The target is a response regulator transcription factor from Micrococcaceae, possibly a single domain of it.

Target sequence: MPEDASRSEAYSLTAREHEILQLLGRGLTGVATGHLLGIGPRTVAKHLEHTYAKLGCTNRIDPLRRLRAE

Starting nanobody, numbered sequentially like the target: QVQLVESGGGLVQAGGSLRLSCAASGFTSDNRFTWWYRQAPGKEREWVAAIAYISGNTWYADSVKGRFTISRDNAKNTVYLQMNSLKPEDTAVYYCNVLLLLGGGRVLAYWGQGTQVTVSA

Predicted complex (target, then binder):
């Protein structure tokens, strides 16, 4: 098997998670995002934390799910 | 082809500093985020910091606020994690990931191989 230098995986975020990321990526602060969406800035931060954790949990990062060549 | 190359890990004494780099190539869309996770042996992985490509907005886990700084050099397609005032509990493998936002709620995540950071007491 050829060795990959980098890998990709496609995900579908919840509508709220994707909405938050798009707003933050375009320059809104967490506070401004929360105001626009009707939620507190702590809640925005929790969505981001969950989103980043969810998307960072790949097979190559998770030592319990490391693939074995067998 | 998209590639992510992590570098800058190593051994450092407590109180010291390191700068990690994540060089990205092959991306054609600016609608993306770069982030760092870390994982120590026998521990759960921990989200560390993120930065948006377009806006430059940054986010930090509470455990690293005030000590770590994420930044970028868009001309080099490189994101940096400056780690100051390092503690032994910062010892981990640090992973760089890129999240590319597509339409319709779809996201592509890219990841690297990780770079080891060891902080001795």
């Amino acid at each position: 098997m050829p060795e990959d230098a980098s890998r990709s995986e496609a995900y579908s975020l919840t509508a709220r998670e994707h909405e938050i990321l798009q707003l933050l990526g375009r320059g809104l602060t967490g506070v401004a995002t929360g105001h626009l969406l009707g939620i507190g800035p702590r809640t925005v931060a929790k969505h981001l934390e969950h989103t980043y954790a969810k998307l960072g949990c790949t097979n190559r990062i998770d030592p319990l799910r490391r693939l074995r060549a067998e | 082809q998209v590639q992510l190359v992590e570098s800058g890990g190593g051994l450092v004494q407590a109180g010291g500093s390191l700068r990690l780099s994540c060089a990205a190539s092959g991306f054609t869309s600016d609608n993306r985020f770069t982030w760092w996770y870390r994982q120590a042996p026998g521990k759960e992985r921990e989200w560390v910091a993120a930065i948006a490509y377009i806006s430059g907005n940054t986010w930090y886990a509470d455990s690293v606020k005030g000590r770590f700084t994420i930044s970028r050099d868009n001309a080099k397609n490189t994101v940096y994690l400056q780690m100051n005032s390092l503690k032994p509990e910062d010892t981990a493998v640090y992973y760089c990931n890129v999240l590319l936002l597509l339409g319709g709620g779809r996201v592509l995540a890219y990841w690297g191989q990780g770079t080891q950071v060891t902080v001795s007491a």

All structures and binding outcomes here are computed predictions, and none has been tested by experiment.

Round 1 introduces I54L, W59H and L108I into the starting design, the initial reference. In the binder's CDR2, I54 grazes target G25 and W59 rests against L24, while in CDR3, L108 contacts A10. The predicted verdict is inconsequential, and the reference stays. The variant cannot be placed reliably on the target, so the tie is weak evidence that these substitutions are tolerated.

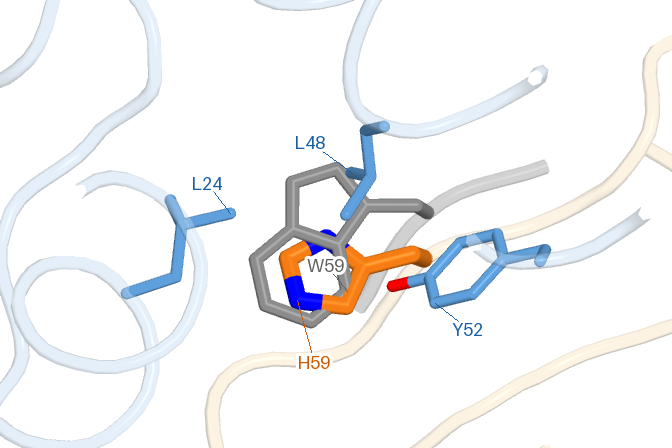
W59H near target L24, L48 and Y52, with the old side chain in gray, the new one in orange and target residues in blue. In every panel, a dashed line is a polar contact in that particular model; some don't hold up in repeat predictions, and the text doesn't count them.

Round 2 makes L101I in CDR3, where the leucine lies against L21 and Q22 of a target helix. With this substitution the binder is predicted to bind as before, and it is not kept. Isoleucine retains both contacts and adds H18, but hydrogen bonds from binder L4 to target S6 and from binder S55 to target G25 disappear. The gains and losses may cancel.

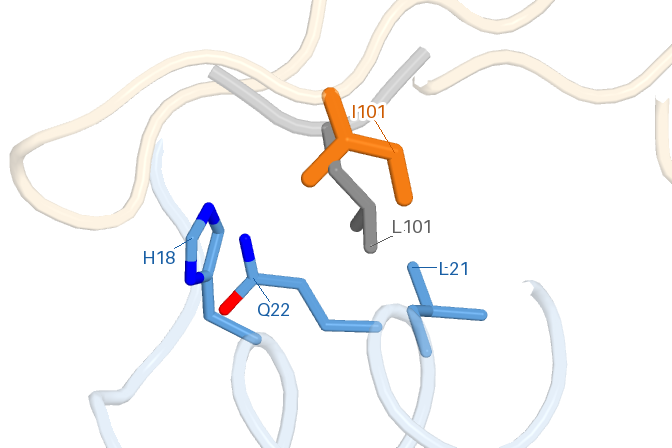
L101I beside target H18, L21 and Q22.

Round 3 tests G105S in CDR3, where the glycine forms a backbone hydrogen bond with target L13. The resulting complex is predicted to be more stable and becomes the reference. Serine preserves that bond and touches target H18, while binder R106 gains a backbone hydrogen bond to H18 and V107 a contact with Y11. A small side chain probably helps seat the loop without crowding it.

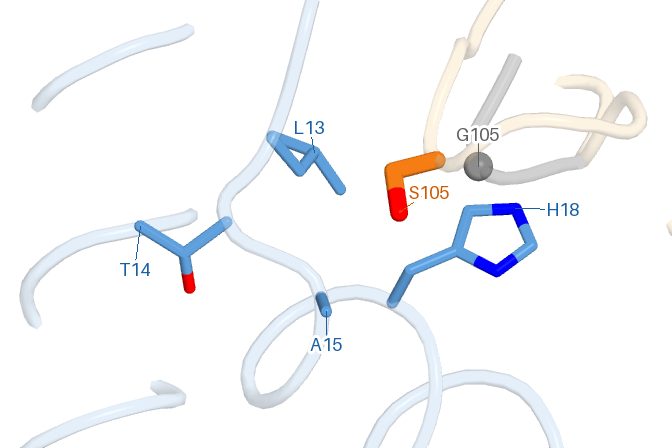
G105S beside target L13, T14, A15 and H18.

Round 4 makes W35Y in CDR1, where the tryptophan covers target T51, Y52 and L55. Were the binder to adopt it, the expected result would be a loss of binding, so W35 stays. The variant has no reliable modelled placement. Tyrosine's hydroxyl may be poorly suited to this largely nonpolar patch, though no contacts are available to confirm it.

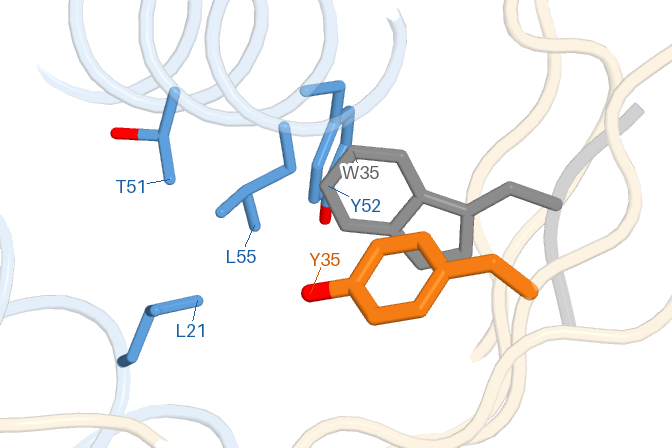
W35Y near target L21, T51, Y52 and L55.

Round 5 combines N31D and F33Y in CDR1 with R106Y in CDR3. N31 only brushes target Q22, F33 lies over L21 and G25, and the R106 backbone bonds to H18. Predicted binding is unchanged relative to the reference, which stands. D31 forms a salt bridge with target R26, Y33 hydrogen-bonds to the backbone of L21 and G25, and Y106 adds a contact with S12. The new polar bonds may only repay the cost of shedding water.

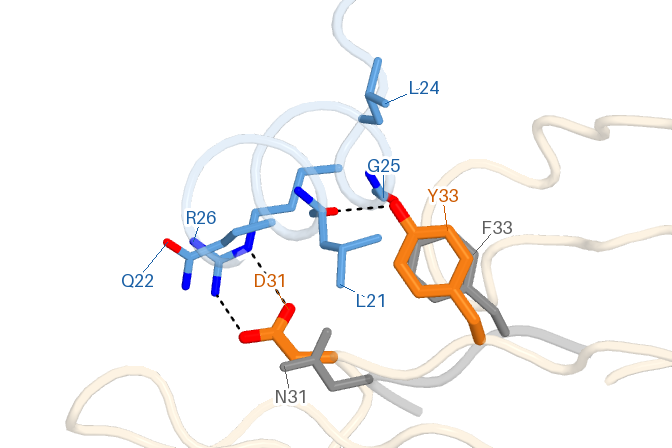
F33Y and N31D near target L21, Q22, G25 and R26.

Round 6 pairs L108R with Y110W in CDR3, at residues that contact target A10 and S8, respectively. The computed effect on binding is neutral, and the pair is not retained. R108 exchanges A10 for a hydrogen bond to S8, and W110 spans S6 and S8. These contacts lie near the target's N-terminus, where likely flexibility could limit their value.

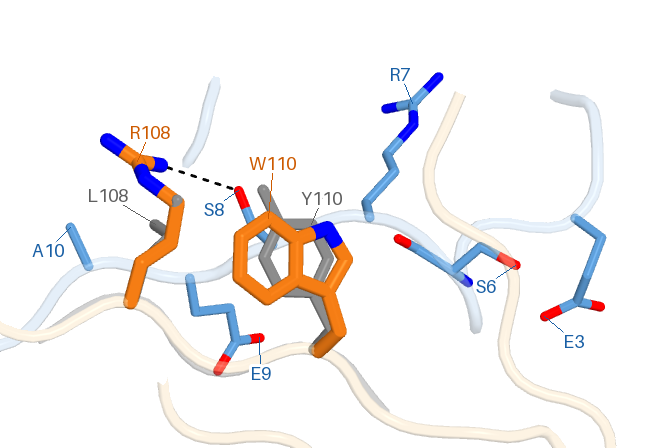
L108R and Y110W along target S6, S8, E9 and A10.

Round 7 substitutes the same neighbors of target A10 and S8 with L108V and Y110R. The predicted verdict is strongly detrimental, and the reference is kept. No dependable binding arrangement emerges. Losing the aromatic ring at 110 could be responsible, but so could the shorter side chain at 108.

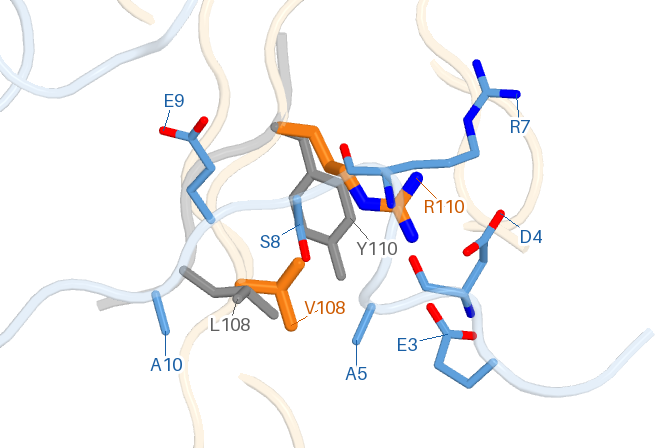
L108V and Y110R, laid onto the earlier design's pose, near target R7, S8, E9 and A10.

Round 8 brings L101R, L102M and S105D into CDR3. L101 contacts target L21 and Q22, the L102 backbone bonds to H18, and S105 meets L13 and H18. The variant is predicted to bind much more loosely and is set aside. Its position on the target is unresolved. Placing two charges where uncharged residues sit against the target is a plausible cause, although no substitution is isolated.

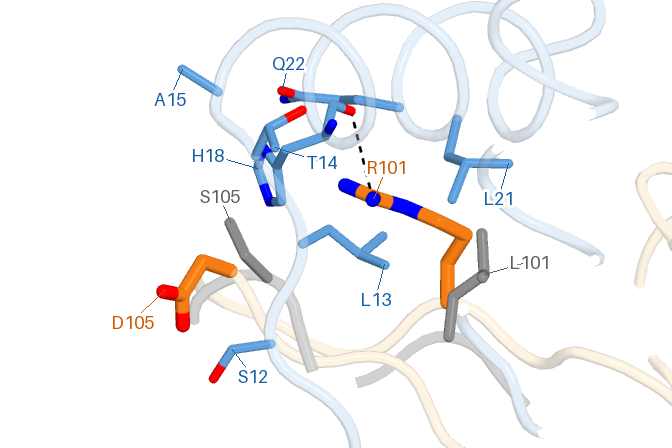
L101R and S105D near target L13, H18, L21 and Q22.

Round 9 applies F33P, L101V and Y110K. The original residues touch target L21 and G25, L21 and Q22, and S8, respectively. The complex is predicted to be far less stable, so the reference holds. Again there is no trustworthy pose. Two aromatic rings are removed and a leucine is shortened, which probably strips contact surface from several sites at once, and proline may also distort CDR1.

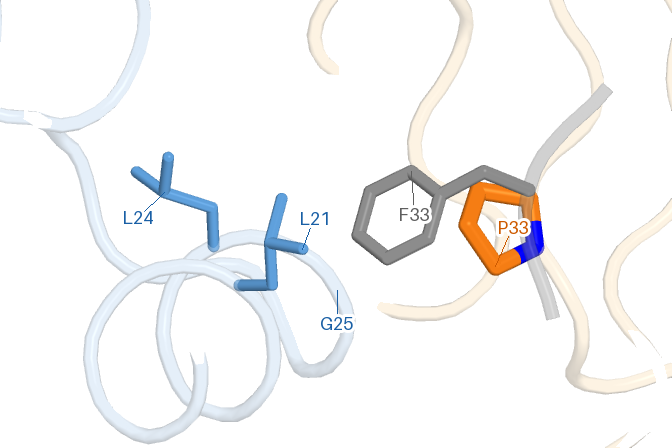
F33P, laid onto the earlier design's pose, near target L21, L24 and G25.

Round 10 combines W35I, R106Y and Y110W. W35 covers target T51, Y52 and L55, R106 bonds to H18 through its backbone, and Y110 touches S8. Adopting these is expected to improve binding, and all three are carried forward. I35 contacts only Y52, Y106 adds S12, and W110 keeps S8. The binder also shifts, bringing its Y37 and A50 against target Y52 and letting S55 bond to the backbone of L24. This repositioning may explain the gain, which cannot be assigned to one substitution.

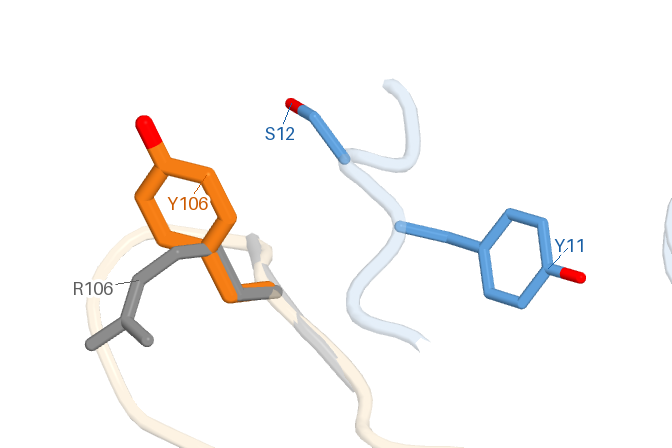
R106Y beside target Y11 and S12.

Round 11 tests L101Q, S105V and L108I. L101 lies against target L21 and Q22, S105 against H18, and L108 against S8 and A10. Predicted binding is weakened relative to the reference, which remains. Q101 gains a hydrogen bond to the H18 backbone, but V105 trades H18 for A15 and I108 loses A10. Hydrogen bonds from binder N31 to target Q22 and from binder S55 to target L24 also vanish, suggesting a poorer fit along the helix.

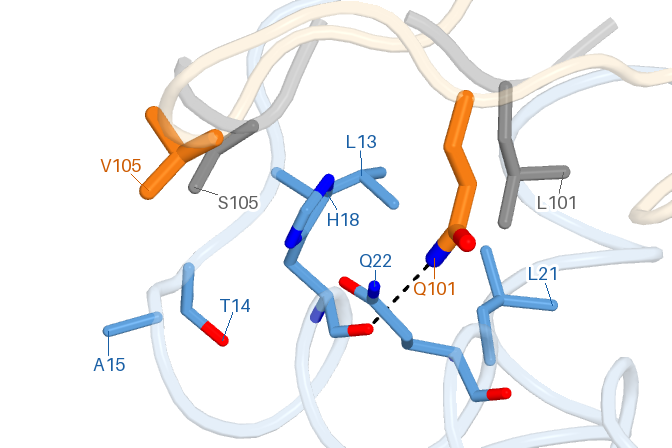
S105V and L101Q near target A15, H18, L21 and Q22.

Round 12 makes L99I and A109T in CDR3. L99 touches target L55, while A109 pairs its backbone with E9 and contacts Y11. The computed effect is favorable, and both enter the reference. The new residues keep the same partners, but framework residues Y37, R45 and W111 now engage target G56. Isoleucine and threonine both favor extended strands, so they may steady the base of CDR3 and let the framework settle closer.

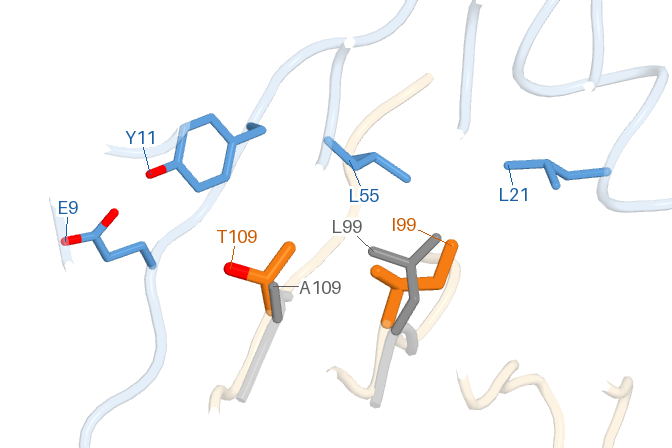
A109T and L99I near target E9, Y11, L21 and L55.

Round 13 tests S105E alone, replacing the serine that bonds to the target L13 backbone and touches H18. The predicted verdict is detrimental, and serine stays. Glutamate keeps both interactions and adds A15, so the contacts do not explain the loss. One possibility is that its charge is partly buried without a compensating partner.

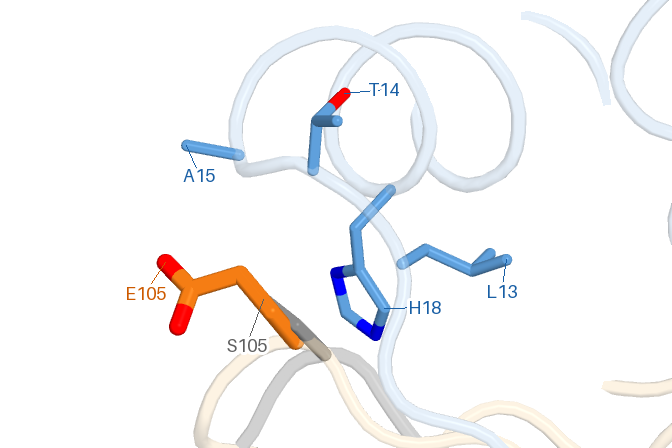
S105E beside target L13, T14, A15 and H18.

Round 14 combines N31D, S105G and T109N. N31 hydrogen-bonds to target Q22, S105 meets L13 and H18, and T109 meets E9 and Y11. With these, the binder is predicted to bind more loosely, and none is kept. D31 swaps Q22 for a salt bridge with R26, and N109 retains the threonine's partners. G105 loses H18, as does the Y106 backbone. This reverses changes seen in round 3 and suggests that removing the serine contributes.

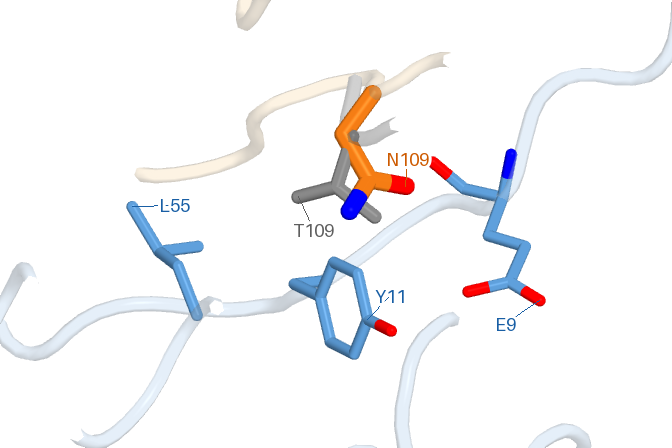
T109N near target E9, Y11 and L55.

Round 15 introduces I35W, N57Y and L101M. I35 touches target Y52, N57 in CDR2 bonds to the L24 backbone, and L101 contacts L21 and Q22. The complex is predicted to be more stable and becomes the reference. The restored W35 covers L21, T51, Y52 and L55, Y57 spreads across L24, G27, L28 and T29, and M101 adds H18. Broader coverage probably outweighs the few contacts lost elsewhere, though the individual contributions are unknown.

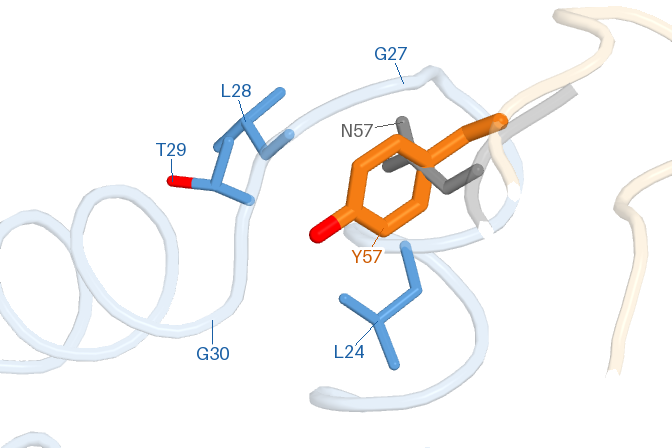
N57Y beside target L24, G27, L28 and T29.

Round 16 makes F33Y, S55D and Y106R. F33 lies over target L21, L24 and G25, S55 bonds to the G25 backbone and touches R26, and Y106 contacts Y11, S12 and H18. The expected result is a large loss of binding, so the reference is unchanged. No convincing pose is found. Since Y33 and R106 were each tolerated earlier, suspicion falls on D55, whose carboxylate could not donate a hydrogen bond as serine can, but this is not isolated.

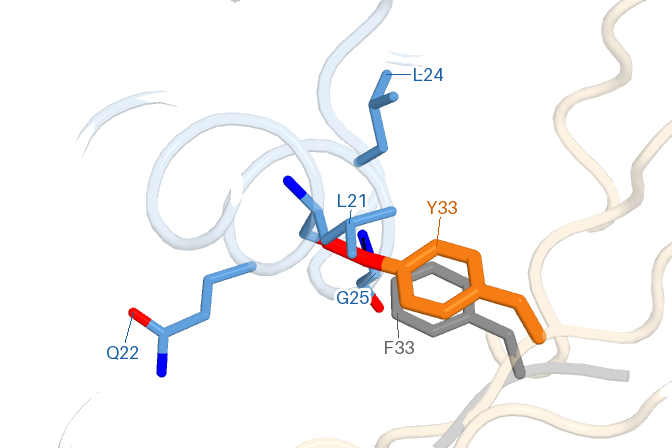
F33Y near target L21, Q22, L24 and G25.

The best design overall is that of round 15, which differs from the start by N57Y, L99I, L101M, G105S, R106Y, A109T and Y110W. It is predicted to bind far better than the starting nanobody, with moderate confidence in the modelled interface.

Final sequence: QVQLVESGGGLVQAGGSLRLSCAASGFTSDNRFTWWYRQAPGKEREWVAAIAYISGYTWYADSVKGRFTISRDNAKNTVYLQMNSLKPEDTAVYYCNVILMLGGSYVLTWWGQGTQVTVSA

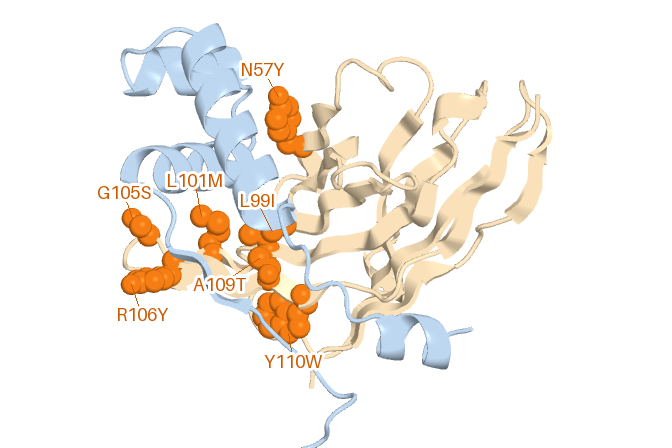
The final complex, with the target in pale blue, the binder in pale orange and side chains that differ from the start as orange spheres.

The predictions favor a binder whose CDR3 runs along target E9 to L13, held by backbone hydrogen bonds from positions 105, 107 and 109. Serine at 105 has the clearest support, outperforming glycine and glutamate in single substitutions. The preferences for isoleucine at 99, threonine at 109 and aromatic residues at 106 and 110 rest on combined substitutions.

On the target's helices, the predictions favor broad, mostly nonpolar coverage. Binder F33 and a hydrophobic residue at 101 cover the surface from H18 to G25, Y57 extends onto the following loop, and W35, supported by the framework, covers the Y52 and L55 patch. They argue against tyrosine at 35 and glutamate at 105 and, less directly, against charges at 55, 101 and 110 or proline at 33. An added salt bridge or hydrogen bond does not by itself signal better predicted binding.